Mutating a minibinder against a ribonuclease P protein

The target is the ribonuclease P protein component from Microbacteriaceae: MLDRAHRLALPTDFRRIIRRGTKQTSSLVVAYAAPSDRGLSRFGMVTSKAVGNAPTRNRVRRQLRAIAWEVKDNYSADFVIRALPAAAQSSWEELHTDVLRAIRTLGEQLQ

The starting binder is a 74-residue miniprotein: MSQEEANEFVYENFPEHLAYMAERVSESDFNAMVALLLRLVAEGSEESQAELEKLKGMSPEEFEAFIQEWIKSQ

Predicted structure:
Amino acid sequence: MLDRAHRLALPTDFRRIIRRGTKQTSSLVVAYAAPSDRGLSRFGMVTSKAVGNAPTRNRVRRQLRAIAWEVKDNYSADFVIRALPAAAQSSWEELHTDVLRAIRTLGEQLQ
Amino acid sequence: MSQEEANEFVYENFPEHLAYMAERVSESDFNAMVALLLRLVAEGSEESQAELEKLKGMSPEEFEAFIQEWIKSQ
């Protein structure tokens, strides 16, 4: 599970990352990243009502956090991952592959 | 409730609103919105909790309109 050290600490971090970060868009997610000032990666997950009802949004959020856990130590960047409606309909394997690719692309761009 | 717990409450309960506002409003308005939400969480009264639930239930568009009007009234 993604621990507190790897979660965004401040609500104002959302605006910084979304407005000043770099962006990758797929059919399943929109991912944003900005350089970290802490030497480790932090993640914020966004699921809108367009993704589905509360149980569905919670499931997708859990999936995104599990993926972030796998790569939490790979980069020093702050990420916001926004699920698109298709993320709720995707298989785990599709979501996993897609989000890892987005995170890797963004992390490599910031190096 | 610590400041860290209040921050977590806001980003766990308002992520859609935060993302919507991040894309559309000035830094000053965004920070004012965050300060309002954090104050309501910190106050903890029945009235403040009811207000938080009302805000959480708004669409992002309704939320933006509410925040803009609230800012004007300050």

All structures and outcomes here are computed, so a prediction, not an assay, decides each comparison.

Trial 1. The mutation is A22->I, in the binder's first helix. In the parent, the best design so far, this alanine sits against target R15 and I18, and its backbone hydrogen-bonds to target R19. The predicted consequence for complex formation is a large loss. No reliable placement of the binder emerges, so we have no new contacts to read, but a branched side chain probably needs more room than this spot offers.

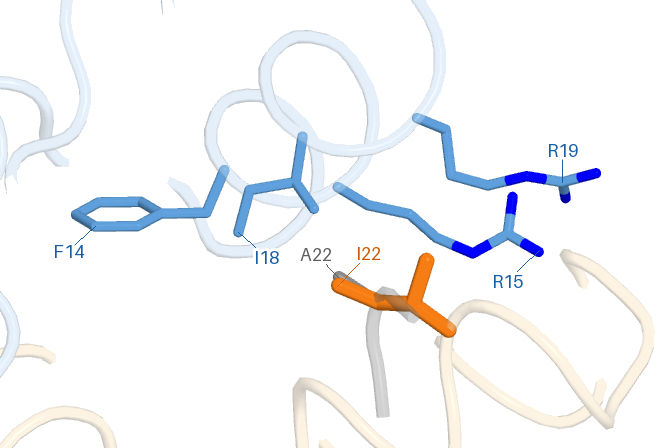
A22->I near target F14, R15, I18 and R19, with the old side chain in gray, the new one in orange and target residues in blue. Throughout, dashed lines are the polar contacts of just the one model drawn; a bond that most other predictions lack is treated as absent in the text.

Trial 2. E23->Q neutralizes a first-helix glutamate that touches target I18 and hydrogen-bonds to target Y32 and, through its backbone, R19. Predicted binding deteriorates relative to the parent. Glutamine keeps the I18 and R19 contacts but loses the bond to Y32. A carboxylate is likely the better partner for that hydroxyl, especially with arginines nearby.

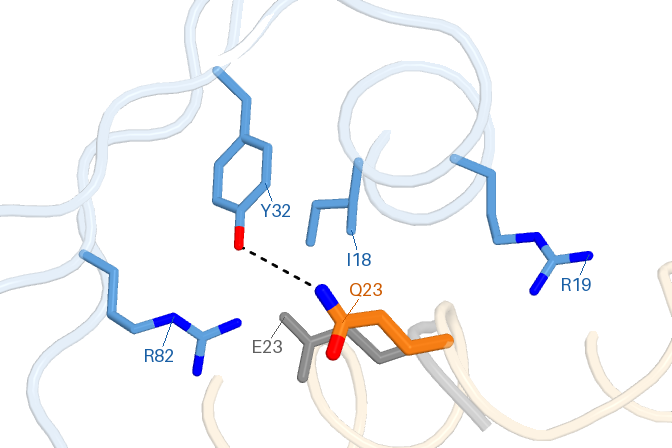
E23->Q with target I18, R19, Y32 and R82.

Trial 3. P15->E replaces a first-helix proline that only grazes target F14, M45 and V46. The mutation appears to improve modelled binding, and this design becomes the parent. The glutamate lies against target V46, hydrogen-bonds to both the side chain and backbone of T47, and forms a salt bridge with R61. It plausibly helps by meeting polar groups that proline cannot satisfy, though relieving the helix of a proline may also count.

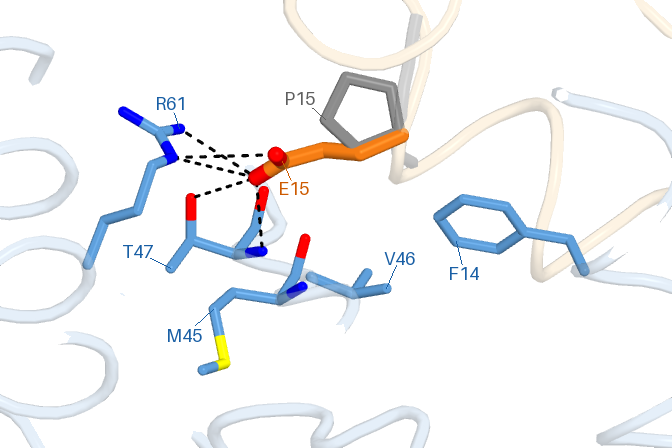
P15->E with target F14, M45, V46, T47 and R61.

Trial 4. A22->I is now made with E15 present in the binder, the alanine still touching target R15, I18 and R19. Again the prediction is a large loss. Isoleucine contacts all three residues, but without the backbone hydrogen bond to R19. Binder Y11, L18 and A19 also let go of target G44, F14 and V46, respectively, which suggests that the extra bulk levers the helix off the surface.

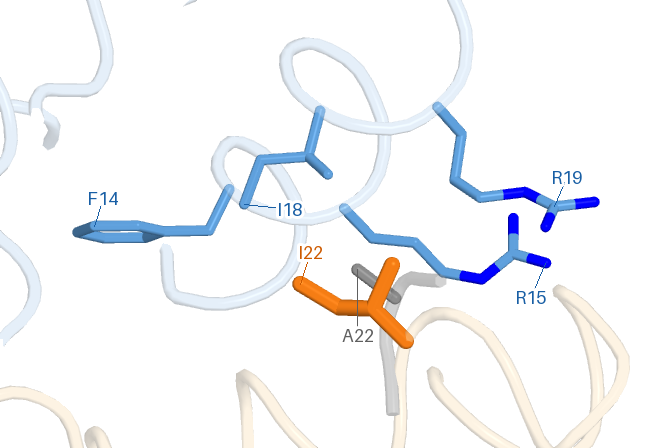
A22->I with target F14, R15, I18 and R19.

Trial 5. L18->K puts a charge in place of a first-helix leucine that rests on target P11 and F14. Predicted binding falls far below the parent's, and the complex has no trustworthy arrangement. Presumably a lysine is costly to bury against two nonpolar rings, and unwelcome on so arginine-rich a surface.

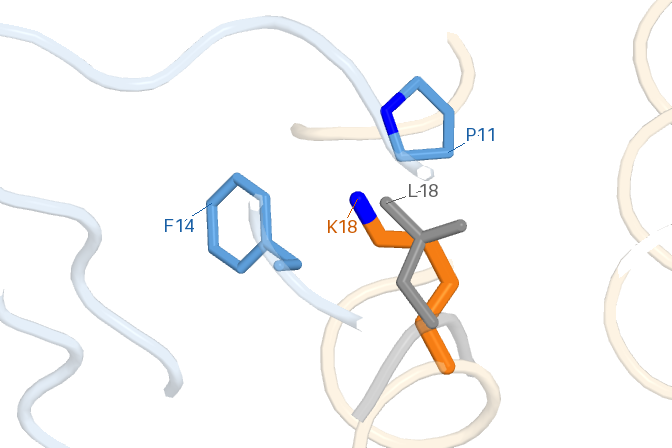
L18->K with target P11 and F14.

Trial 6. L18->F offers target P11 and F14 an aromatic ring instead of the same leucine. This appears to impair modelled binding severely. The phenylalanine touches only P11, which gains a contact with binder F30 but loses those with binder N7 and V10. Hydrophobicity alone seems insufficient, and the rigid ring probably disturbs the fit around the proline.

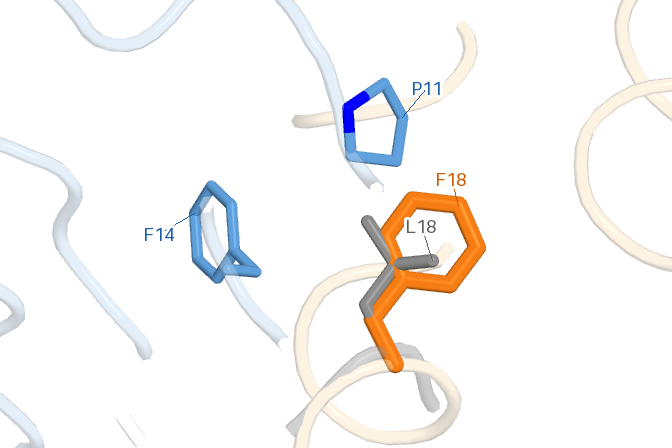
L18->F with target P11 and F14.

Trial 7. Y11->L changes a first-helix tyrosine that, in the parent, contacts target F14 and G44 and hydrogen-bonds to the M45 backbone. The predicted result is a large gain, and the mutation is carried forward. Leucine nestles among target A9, L10, P11 and F14, and binder A19 now reaches F14 too. The backbone bond to target R19 passes from binder E23 to V25. The smaller side chain likely lets the helix seat better, which outweighs the tyrosine's lost hydrogen bond.

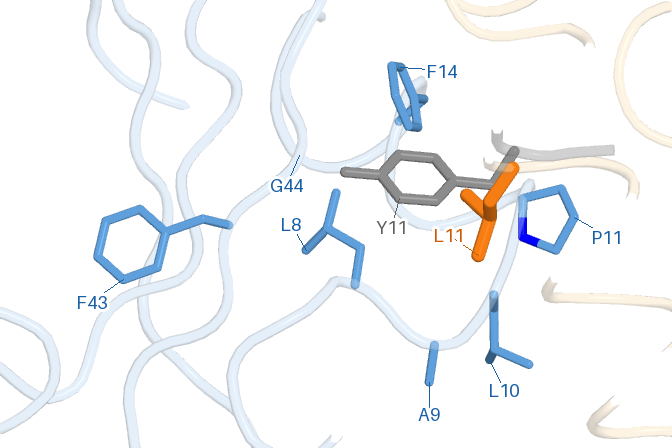
Y11->L with target L8, A9, L10, P11, F14, F43 and G44.

Trial 8. A19->I enlarges a first-helix alanine lying against target F14 and V46. Predicted binding deteriorates sharply. Isoleucine keeps V46 and reaches target I18 and R82, but gives up F14, while binder E23 loses its hold on I18. As at binder position 22, the helix seems to pass too close to the target to accommodate a branched side chain.

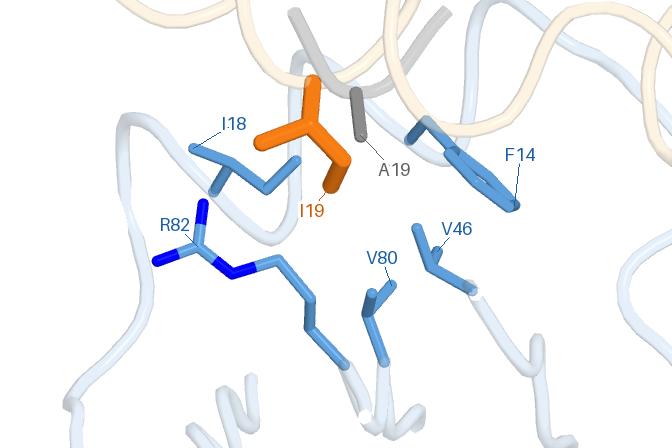
A19->I with target F14, I18, V46, V80 and R82.

Trial 9. V25->G removes a side chain from the loop after the binder's first helix, where the backbone hydrogen-bonds to target R15 and R19. It appears to have little effect on modelled binding, and the parent stays. Glycine retains the R15 bond, binder E23 takes over the R19 bond and pairs with target R82, and binder E27 touches R15. This position works through its main chain, which probably makes the valine dispensable.

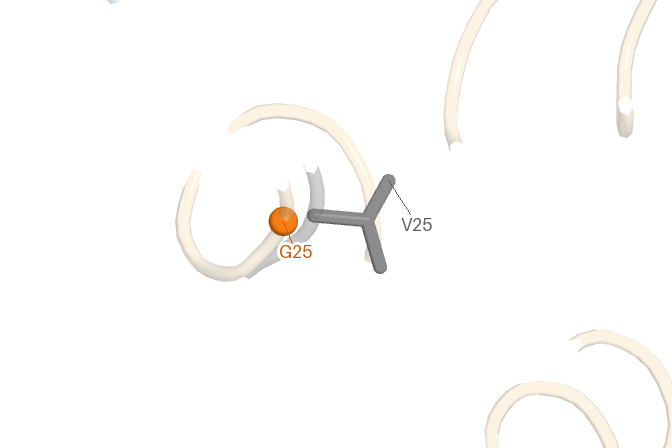
V25->G, with no target residue close enough to be drawn.

Trial 10. E15->S shortens the binder glutamate that engages target V46, T47 and R61. The prediction shows no real difference, so E15 is retained. Serine touches target F14 and V46 without the bonds to T47 or R61. Among other shifts, binder E12 pairs with target R65 and binder K56 makes a backbone hydrogen bond with target K49. These may compensate, but the R61 salt bridge does not look essential.

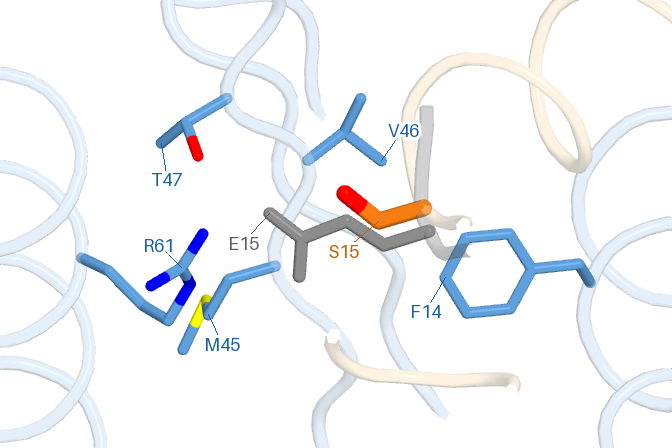
E15->S with target F14, M45, V46, T47 and R61.

Trial 11. L18->F returns, now with L11 in the binder and the original leucine still on target P11 and F14. Predicted binding again drops far below the parent's. This time the ring touches both residues, yet binder V10 loses P11 and binder A19 loses F14. In both backgrounds, then, phenylalanine seems to crowd out its neighbours.

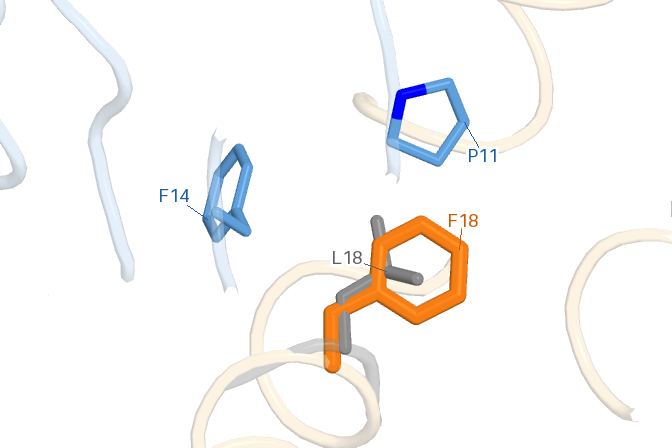
L18->F with target P11 and F14.

Trial 12. R24->K swaps basic residues at the end of the binder's first helix, where the arginine merely brushes target R19. Modelled binding appears unaffected, and the parent is kept. Lysine is just as peripheral, and the backbone bond to R19 moves from binder V25 to E23. Neither side chain seems to contribute much.

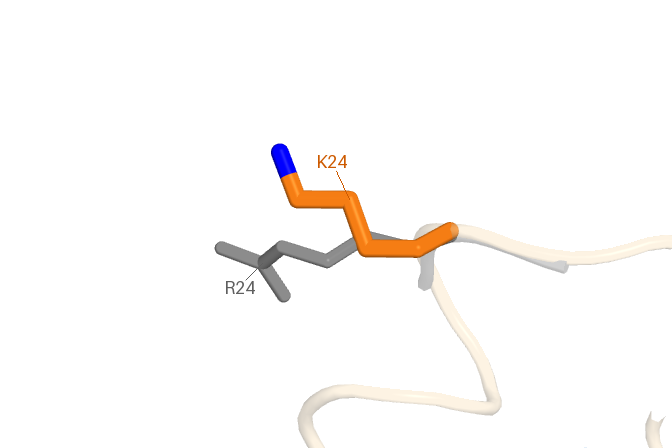
R24->K, with no target residue close enough to be drawn.

Trial 13. L11->T trims the binder leucine that contacts target A9, L10, P11 and F14. There is no appreciable predicted difference, and L11 stays. Threonine keeps all but A9; binder A19 loses target F14, while binder E12 and E23 form salt bridges with target R7 and R82, respectively. The gain in trial 7 may therefore owe more to removing tyrosine's bulk than to leucine itself.

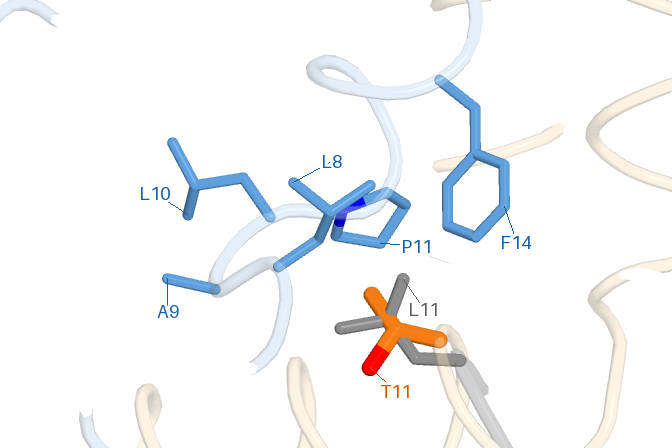
L11->T with target L8, A9, L10, P11 and F14.

Trial 14. K56->E reverses a charge in the binder's third helix, at a residue with no persistent target contact. Predicted binding holds steady, and the mutation is not adopted. The glutamate makes both a salt bridge and a backbone hydrogen bond with target K49. An ion pair at the edge of the interface probably gains little over contact with water.

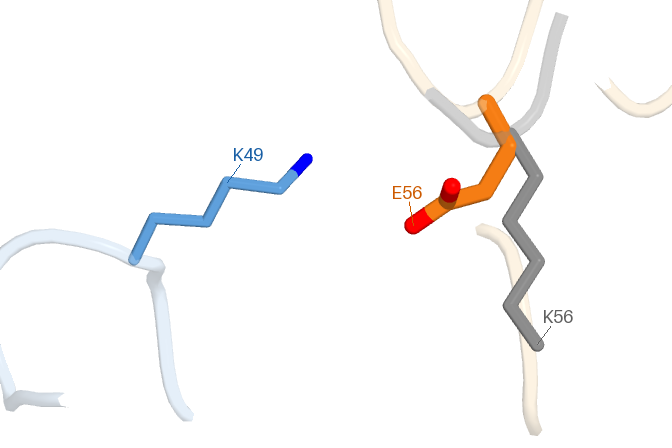
K56->E with target K49.

Trial 15. F30->W enlarges a ring in the binder's second helix that leans on target T12 and R15. The mutation appears to impair modelled binding. Tryptophan keeps R15 but trades T12 for target P11, which loses its contacts with binder V10 and L18. Binder A19 also leaves target F14. The indole likely intrudes on space that the first helix uses better.

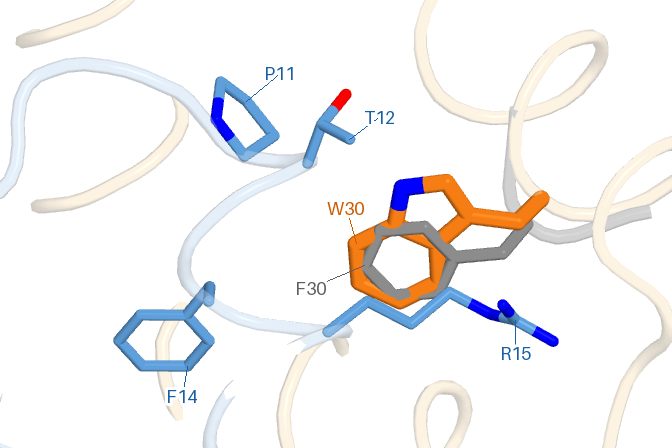
F30->W with target P11, T12, F14 and R15.

Trial 16. E8->A removes a first-helix glutamate that forms a salt bridge with target R4. The predicted effect on complex formation is negligible, and the parent stands. Alanine makes no lasting contact, while binder L11 picks up target L8. The bridge may be expendable because binder E4 also pairs with R4.

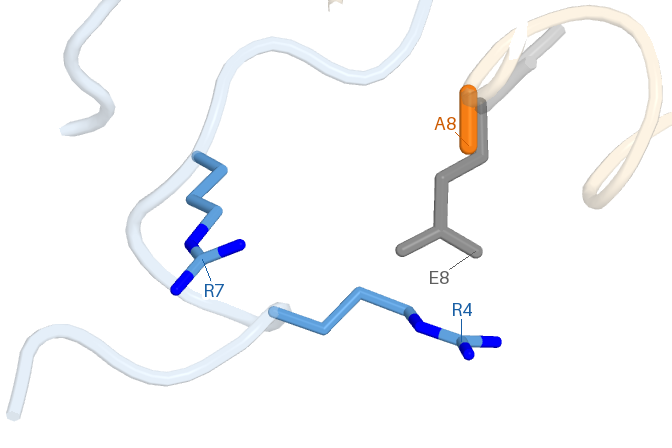
E8->A with target R4 and R7.

Trial 17. E15->L puts a hydrocarbon in place of the binder carboxylate that meets target T47 and R61, beside V46. Predicted binding deteriorates greatly. Leucine touches target F14 and V46 but makes no polar bonds. Binder A19 loses F14, and binder A22 and V25 lose their backbone bonds to target R19. Since serine does without the glutamate's bonds, the likely trouble is nonpolar bulk in a partly polar site.

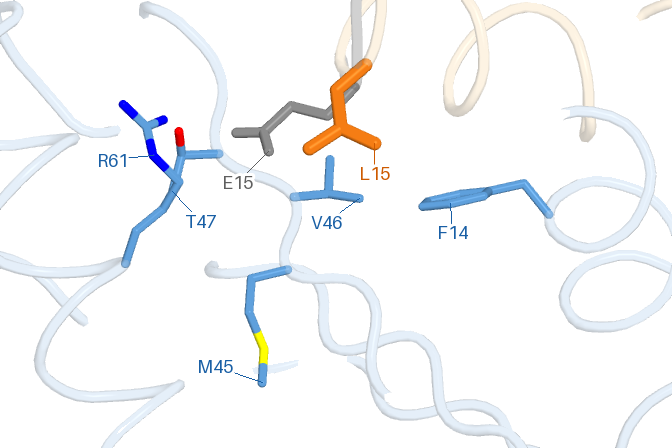
E15->L with target F14, M45, V46, T47 and R61.

The best design overall is the one from trial 7, carrying P15->E and Y11->L. Its modelled interface is confident, and it is predicted to bind far better than the start.

Its sequence is: MSQEEANEFVLENFEEHLAYMAERVSESDFNAMVALLLRLVAEGSEESQAELEKLKGMSPEEFEAFIQEWIKSQ

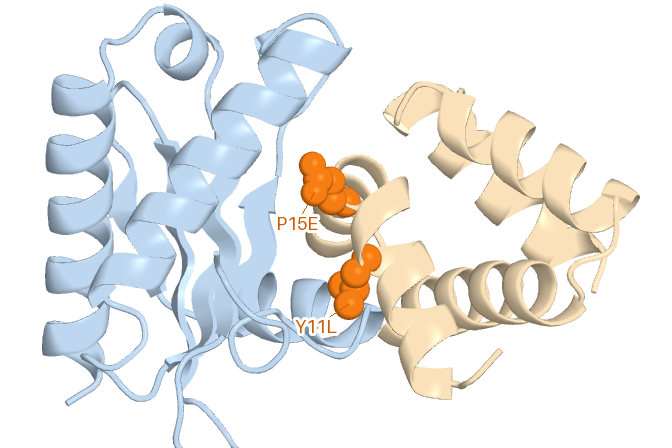
The final complex, with the target in pale blue, the binder in pale orange and the side chains that differ from the start as orange spheres.

The predictions favor a binder whose first helix lies close against target P11, F14, I18 and V46. On the binder, that means leucine at 18, alanines at 19 and 22, and a modest side chain at 11, where leucine and threonine serve about equally. Binder position 15 suits a polar residue, either glutamate reaching target T47 and R61 or a small serine. Glutamate is preferred to glutamine at binder position 23, facing target Y32, and phenylalanine to tryptophan at 30, against target T12 and R15.

The main thing to avoid in the binder is excess bulk: tyrosine at 11, phenylalanine at 18, or isoleucine at 19 or 22. Lysine at 18 and leucine or proline at 15 are also disfavored. Binder positions 8, 24, 25 and 56 tolerate the mutations tried, and adding or removing a peripheral salt bridge matters far less to predicted binding than a close fit at the centre.